Interviewer: A phenylalanine sits among arginines on one helix of our target, bacterial tRNA-specific adenosine deaminase.

The target sequence is: MNDESWMRLALEAAGTCLEVDEVPVGAVVVINGQLVAQAGNRVRTDCDPTAHAEIIALRAAARQVGNYRLTEATLYVTLEPCAMCAGALVQARIQRLVFGAADPKAGAVVSHFGLCTASVLNHRLLVTGGVLAEACGDLLRDFFRQRRNLTTE

The starting 91-residue minibinder is: SHYTLEYIENILMFLMLEVMQPDPDVEEMIEALKDALNILEEMLADPDITDYQRLQYQQIYAKTEQTLEMQKNGDDSADILRTLQEANAPI

Modelled complex:
Amino acid sequence: MNDESWMRLALEAAGTCLEVDEVPVGAVVVINGQLVAQAGNRVRTDCDPTAHAEIIALRAAARQVGNYRLTEATLYVTLEPCAMCAGALVQARIQRLVFGAADPKAGAVVSHFGLCTASVLNHRLLVTGGVLAEACGDLLRDFFRQRRNLTTE
Amino acid sequence: SHYTLEYIENILMFLMLEVMQPDPDVEEMIEALKDALNILEEMLADPDITDYQRLQYQQIYAKTEQTLEMQKNGDDSADILRTLQEANAPI
Repeated sequence: MNDESWMRLALEAAGTCLEVDEVPVGAVVVINGQLVAQAGNRVRTDCDPTAHAEIIALRAAARQVGNYRLTEATLYVTLEPCAMCAGALVQARIQRLVFGAADPKAGAVVSHFGLCTASVLNHRLLVTGGVLAEACGDLLRDFFRQRRNLTTE
Repeated sequence: SHYTLEYIENILMFLMLEVMQPDPDVEEMIEALKDALNILEEMLADPDITDYQRLQYQQIYAKTEQTLEMQKNGDDSADILRTLQEANAPI
């Protein structure tokens, strides 16, 4: 499967967030061409400010592998990681990050900070952005547009 | 009023994502900016808000109003995005 195919699975996870009123961000972890974890955002559902799709997927993948170091893993996420998640990817020793849409507010990989490629860190990730960026961005824009239009009273 | 700051933040996030598009819907953006200003006016009219909330809402209002004028004037999308980022920044 190619990067776009894996990002479509991340988009599927993002879509399930809409059913529970979560910001629609999805992530998948892939190791040796196999899907190891798939998760959507759960911050509101779990009352947990750290329950981003990336964090949930990383935790699930680490448990599945039996190792907190995910050195052969690629993480696909529909939205550019924030500073917390970018740091978590470094801690997990993720080999490669692939993201869809840039996050102009909180993105910490290319929009702000440059966290995953900083030369002072003990581990640096390969980074690819813009994979299915239009589809990933459309989902987020539609979600925020809908919330603007639903409260009219 | 039914409105909270989260509601304004959702509108501003939509606007930031829209202005980043190659061909943004300018009319929709102007309408959304006007909606945000109207909501902020209702929030500012609430007698029960704290002094801190009033200052916060006034600052967001000023930046949102600035963004609306920039959009009406056809200013560059990069400048509009920067002003939106400032309006959506935590205080």

How do they meet?

Designer: The binder's first helix lies against that residue, target Phe144, and its neighbours Arg141, Arg145 and Arg148, with support from binder helices two and four. Every structure and binding verdict here is predicted from a modelled interface, not measured.

Interviewer: Trial 1 makes the binder edit Leu17Ile. What happens?

Designer: Leu17, in helix one, rests against target Leu140, Arg141 and Phe144. Computed binding goes down, so leucine stays. Isoleucine keeps those partners, but binder Tyr7 and Gln21 lose hydrogen bonds. Branching nearer the backbone may shift the helix.

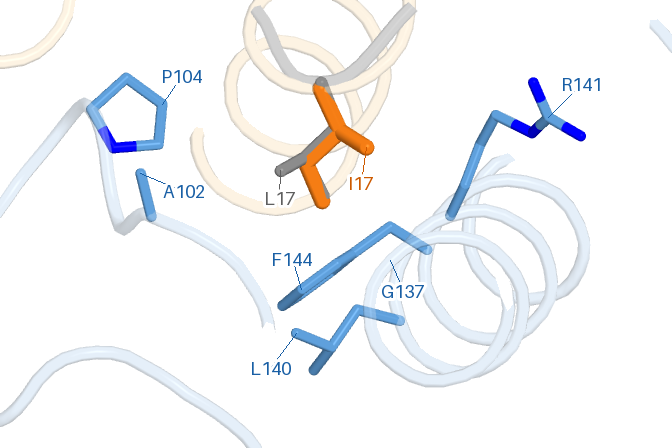
Leu17Ile near target Leu140, Arg141 and Phe144, with the old side chain gray, the new orange and target residues blue. The close-ups each come from a single predicted structure, whose polar contacts are dashed; some don't hold up in repeat predictions, and the text doesn't count them.

Interviewer: And trial 2, Phe14Glu?

Designer: Phe14, also in helix one, lies against target Arg141, Phe144 and Arg145. The edit is computed to be favorable and gives the current lead. Glutamate still touches Phe144 and Arg145 and forms salt bridges with target Arg145 and Arg148. This positive patch probably prefers an acid to a ring.

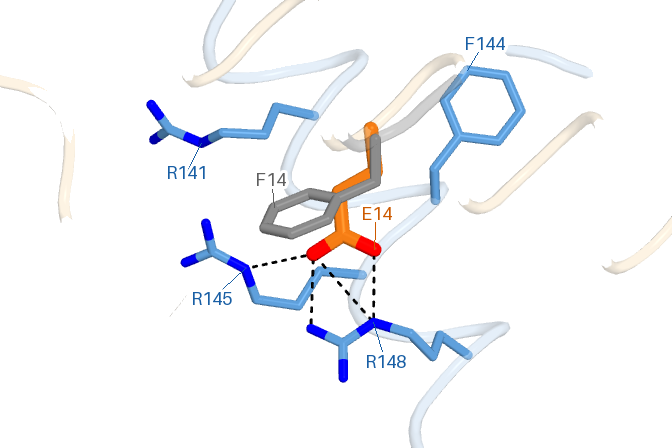
Phe14Glu with target Arg141, Phe144, Arg145 and Arg148.

Interviewer: What about Gln21Lys in trial 3?

Designer: This loop glutamine only grazes target Glu134, Asp138 and Arg141. Computed binding goes up, and the edit is kept. Lysine forms salt bridges with both acids, which apparently outweigh the nearby positive charge of Arg141.

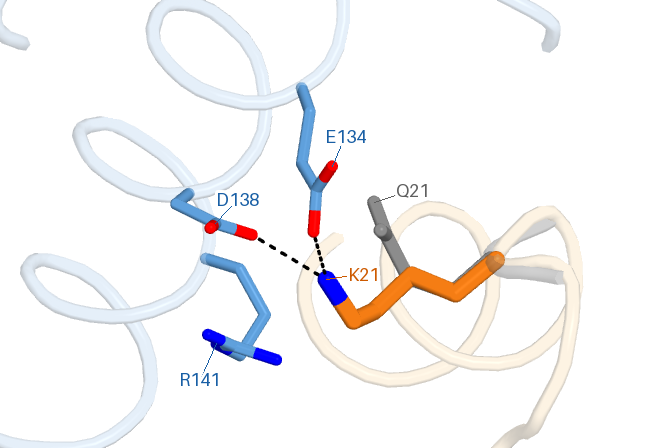
Gln21Lys with target Glu134, Asp138 and Arg141.

Interviewer: Trial 4 is Tyr7Trp.

Designer: Tyr7, early in helix one, leans on target Thr151. The score is about level, so tyrosine stays. Tryptophan touches the same threonine, its larger ring finding no new partner.

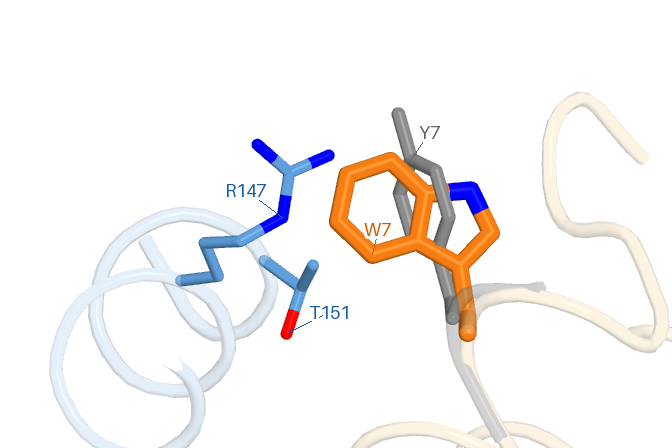
Tyr7Trp with target Arg147 and Thr151.

Interviewer: How does Glu14Phe fare in trial 5?

Designer: Glu14 now touches target Arg141 and pairs with Arg145 and Arg148. The variant is far inferior by the score and is dropped. The ring reaches target Phe144 but cannot form salt bridges, and binder Lys21 loses its own. Packing seems a poor substitute for charge here.

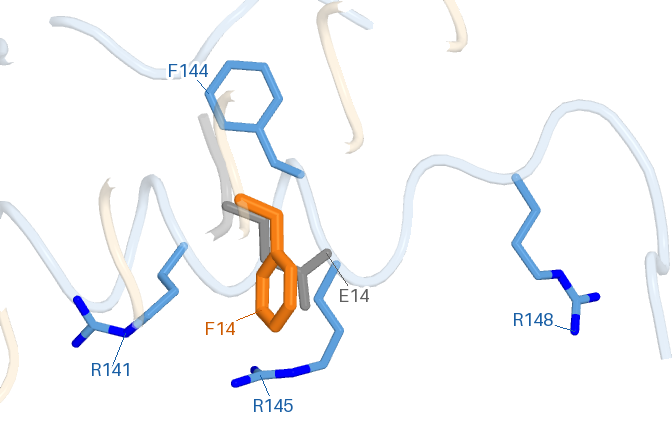
Glu14Phe with target Arg141, Phe144, Arg145 and Arg148.

Interviewer: And Glu14Leu, trial 6?

Designer: It replaces the same arginine-paired glutamate. Computed binding goes down sharply, so Glu14 remains. Leucine touches target Arg141 and Arg145 without offsetting their charge, a likely cost, and binder Lys21 again loses its bridges.

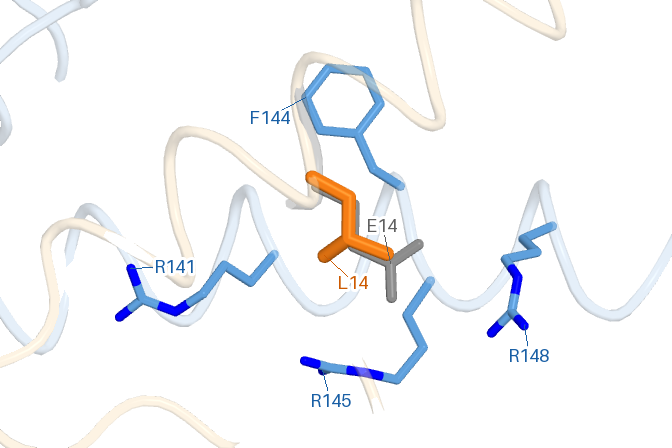
Glu14Leu with target Arg141, Arg145 and Arg148.

Interviewer: Trial 7 brings Glu14Tyr.

Designer: Again the old residue bridges target Arg145 and Arg148. The edit is computed to be strongly unfavorable and is discarded. Tyrosine packs much as phenylalanine does, while binder Glu18 and Lys21 also lose salt bridges. Its hydroxyl apparently cannot replace a carboxylate.

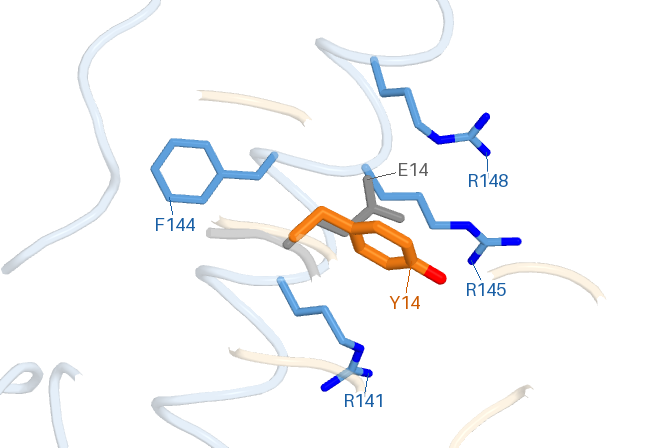
Glu14Tyr with target Phe144, Arg145 and Arg148.

Interviewer: What does Tyr7Asp do in trial 8?

Designer: The tyrosine contacts only target Thr151. This variant is superior by the score and becomes the current lead. Aspartate keeps that contact, and binder Glu14 regains target Phe144. Extra negative charge may suit the arginine-rich surroundings, although Asp7 forms no salt bridge.

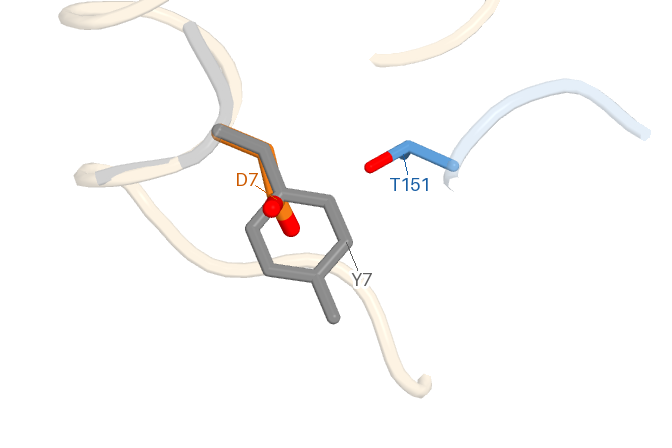
Tyr7Asp with target Thr151.

Interviewer: Trial 9 combines Glu14Tyr + Glu31Gln.

Designer: Glu14 touches target Arg141 and Phe144 and bridges Arg145 and Arg148, while binder Glu31, in helix two, just brushes Arg148. Computed binding goes down steeply, and neither edit is kept. Tyr14 meets Phe144 and Arg145 without salt bridges, and Gln31 has no lasting partner. Tyrosine is the likely cause, given its effect alone.

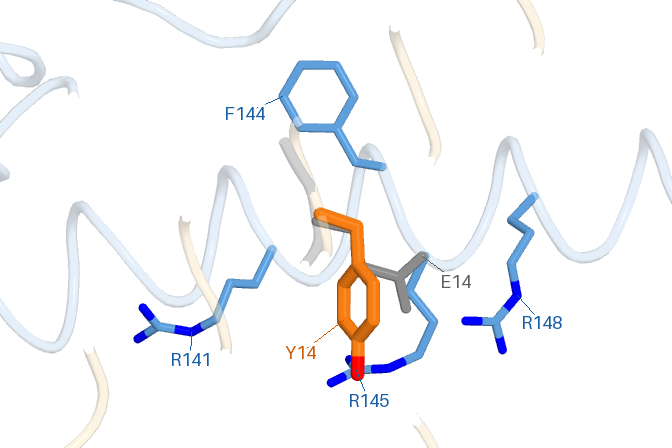
Glu14Tyr with target Arg141, Phe144, Arg145 and Arg148.

Interviewer: And Leu17Phe + Ile39Val, trial 10?

Designer: Leu17 sits against target Leu140, Arg141 and Phe144; binder Ile39, in helix two, skims target Thr151 and Thr152. The pair is computed to be favorable, and both join the current lead. Phe17 keeps leucine's partners and adds target Leu79 and Pro104, while Val39 stays peripheral. Binder Glu6, Asp7 and Glu9 gain polar contacts. The ring plausibly fills a hydrophobic pocket better, but neither edit is tested alone.

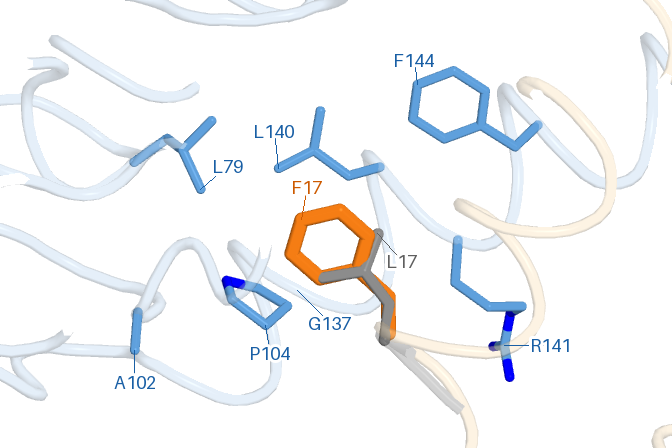
Leu17Phe with target Leu79, Pro104, Leu140 and Phe144.

Interviewer: Trial 11 is Ala32Phe.

Designer: Ala32, in helix two, lies against target Arg148. The result is far inferior by the score, so alanine stays. Phenylalanine also touches Arg148, but binder Glu14 loses target Phe144, and binder Glu18 its bridge to target Arg145. The bulk may push helix one out of place.

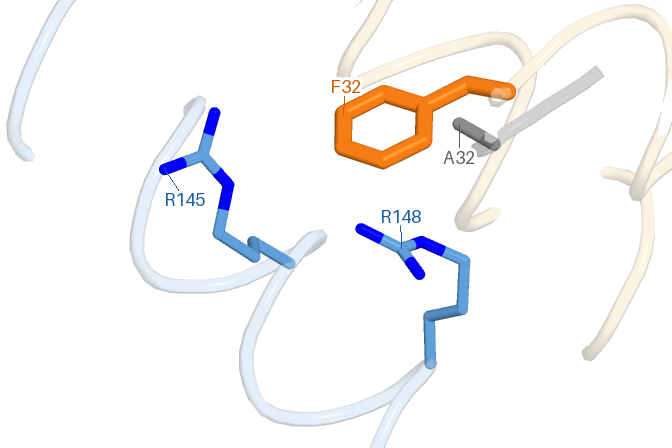
Ala32Phe with target Arg145 and Arg148.

Interviewer: What about Glu31Met in trial 12?

Designer: Glu31 hardly reaches target Arg148. Computed binding is essentially unchanged, and the current lead stands. Methionine makes equally faint contact, suggesting this position contributes little.

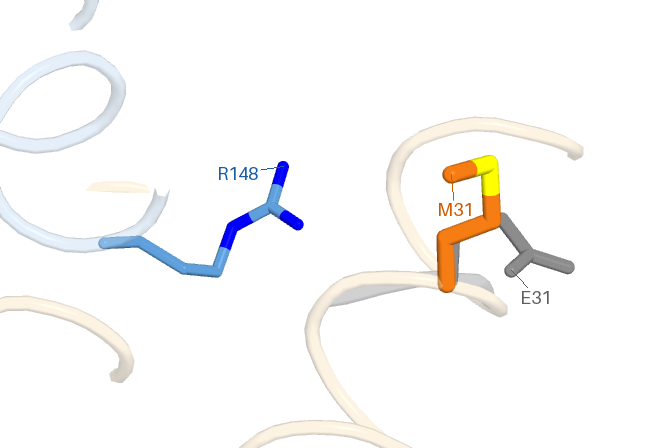
Glu31Met with target Arg148.

Interviewer: And trial 13, Glu14Lys?

Designer: Glu14 nestles among target Arg141, Phe144, Arg145 and Arg148, bridging the latter two. The edit is computed to be highly unfavorable and is dropped. The variant cannot be placed reliably on the target, so its contacts are unknown. Repulsion from the arginines is a reasonable guess.

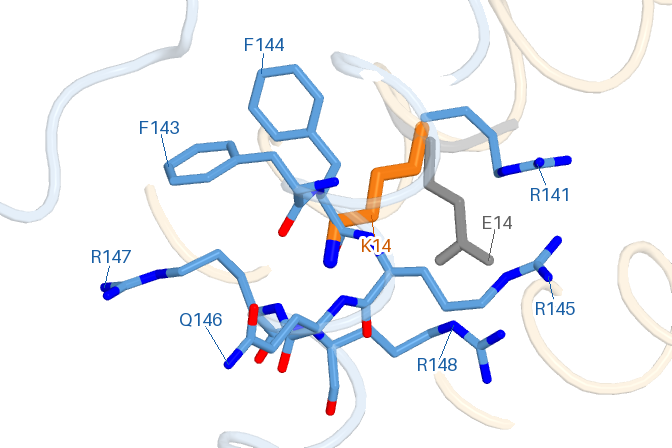
Glu14Lys laid onto the earlier design's pose, with target Arg141, Arg145 and Arg148.

Interviewer: Trial 14 makes Glu28Gln.

Designer: From helix two, Glu28 forms salt bridges with target Arg145 and Arg148. The score scarcely moves, and glutamate stays. Glutamine still rests on Arg145 and hydrogen-bonds to Arg148, which may compensate for the lost charge.

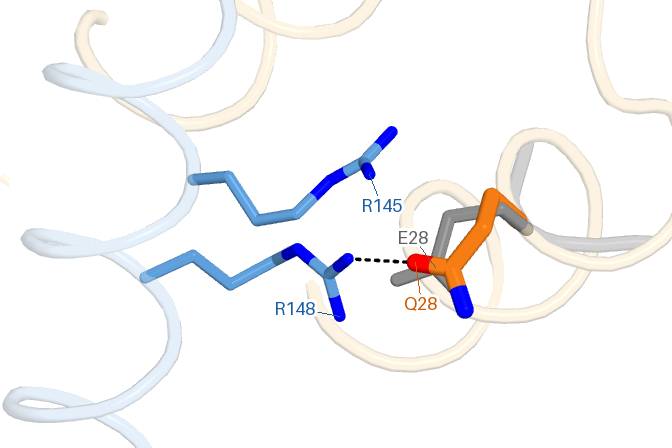
Glu28Gln with target Arg145 and Arg148.

Interviewer: How about Lys21Pro, trial 15?

Designer: Lys21 pairs with target Glu134 and Asp138. Computed binding goes down, so lysine is retained. Proline makes no consistent contact with the target, and the missing salt bridges probably explain the drop.

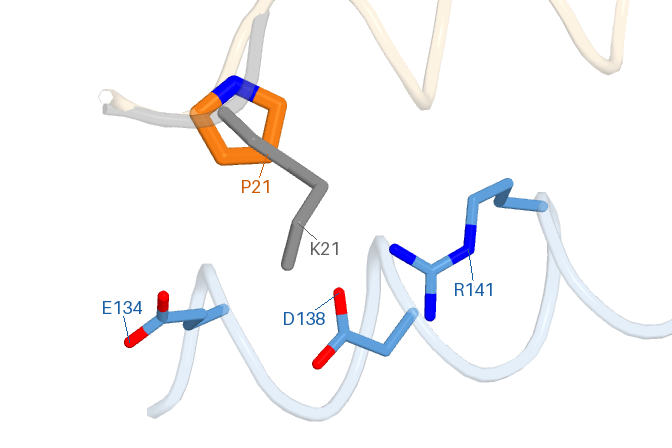
Lys21Pro with target Glu134, Asp138 and Arg141.

Interviewer: Trial 16 is Glu14Asp.

Designer: Glu14 bridges target Arg145 and Arg148 while touching Arg141 and Phe144. Aspartate is far inferior by the score and is not kept. It preserves both bridges but loses packing against Arg141 and Arg148, and binder Lys21 loses target Glu134. Charge alone seems insufficient; glutamate's extra reach probably matters too.

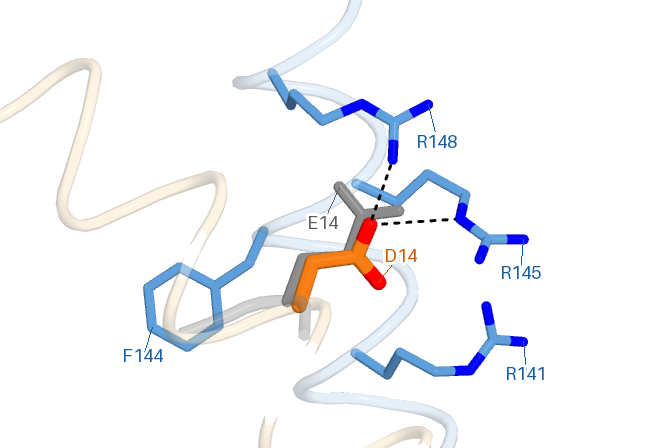
Glu14Asp with target Arg141, Phe144, Arg145 and Arg148.

Interviewer: And Glu6Arg in trial 17?

Designer: Glu6, in helix one, forms a salt bridge with target Arg44. Computed binding holds roughly steady, leaving the current lead in place. Arginine puts a like charge beside Arg44, so the contacts don't explain the tolerance.

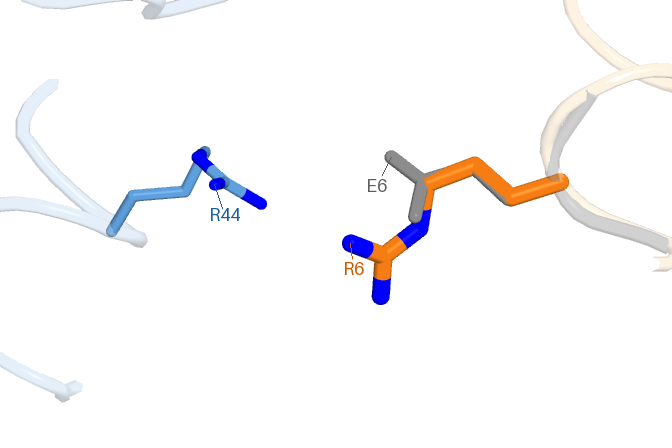
Glu6Arg with target Arg44.

Interviewer: Which design is best overall?

Designer: The one carrying Tyr7Asp + Phe14Glu + Leu17Phe + Gln21Lys + Ile39Val, which is far superior to the start by the score.

Its sequence is: SHYTLEDIENILMELMFEVMKPDPDVEEMIEALKDALNVLEEMLADPDITDYQRLQYQQIYAKTEQTLEMQKNGDDSADILRTLQEANAPI

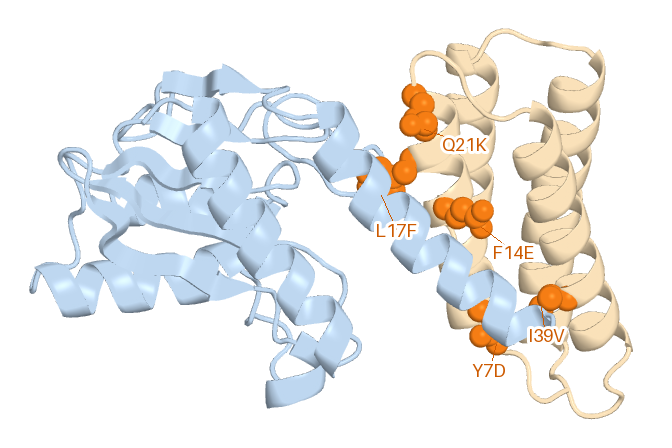
The final complex, with the target pale blue, the binder pale orange and side chains that differ from the start as orange spheres.

Interviewer: What does this target want from a binder?

Designer: The predictions favor a helix that matches both charge and shape. Above all, they favor glutamate at binder position 14, long enough to pack among the target's arginines while bridging Arg145 and Arg148. Lysine suits binder position 21, opposite target Glu134 and Asp138, and aspartate is preferred to a ring at binder position 7. Phenylalanine at binder position 17, favored together with Val39, extends the hydrophobic contact to target Leu79 and Pro104.

On the binder, positions 6, 28 and 31 tolerate the single edits tried, so not every modelled salt bridge is needed. The predictions argue against aromatic, aliphatic, positive or shorter acidic side chains at 14, isoleucine at 17, proline at 21 and a bulky ring at 32.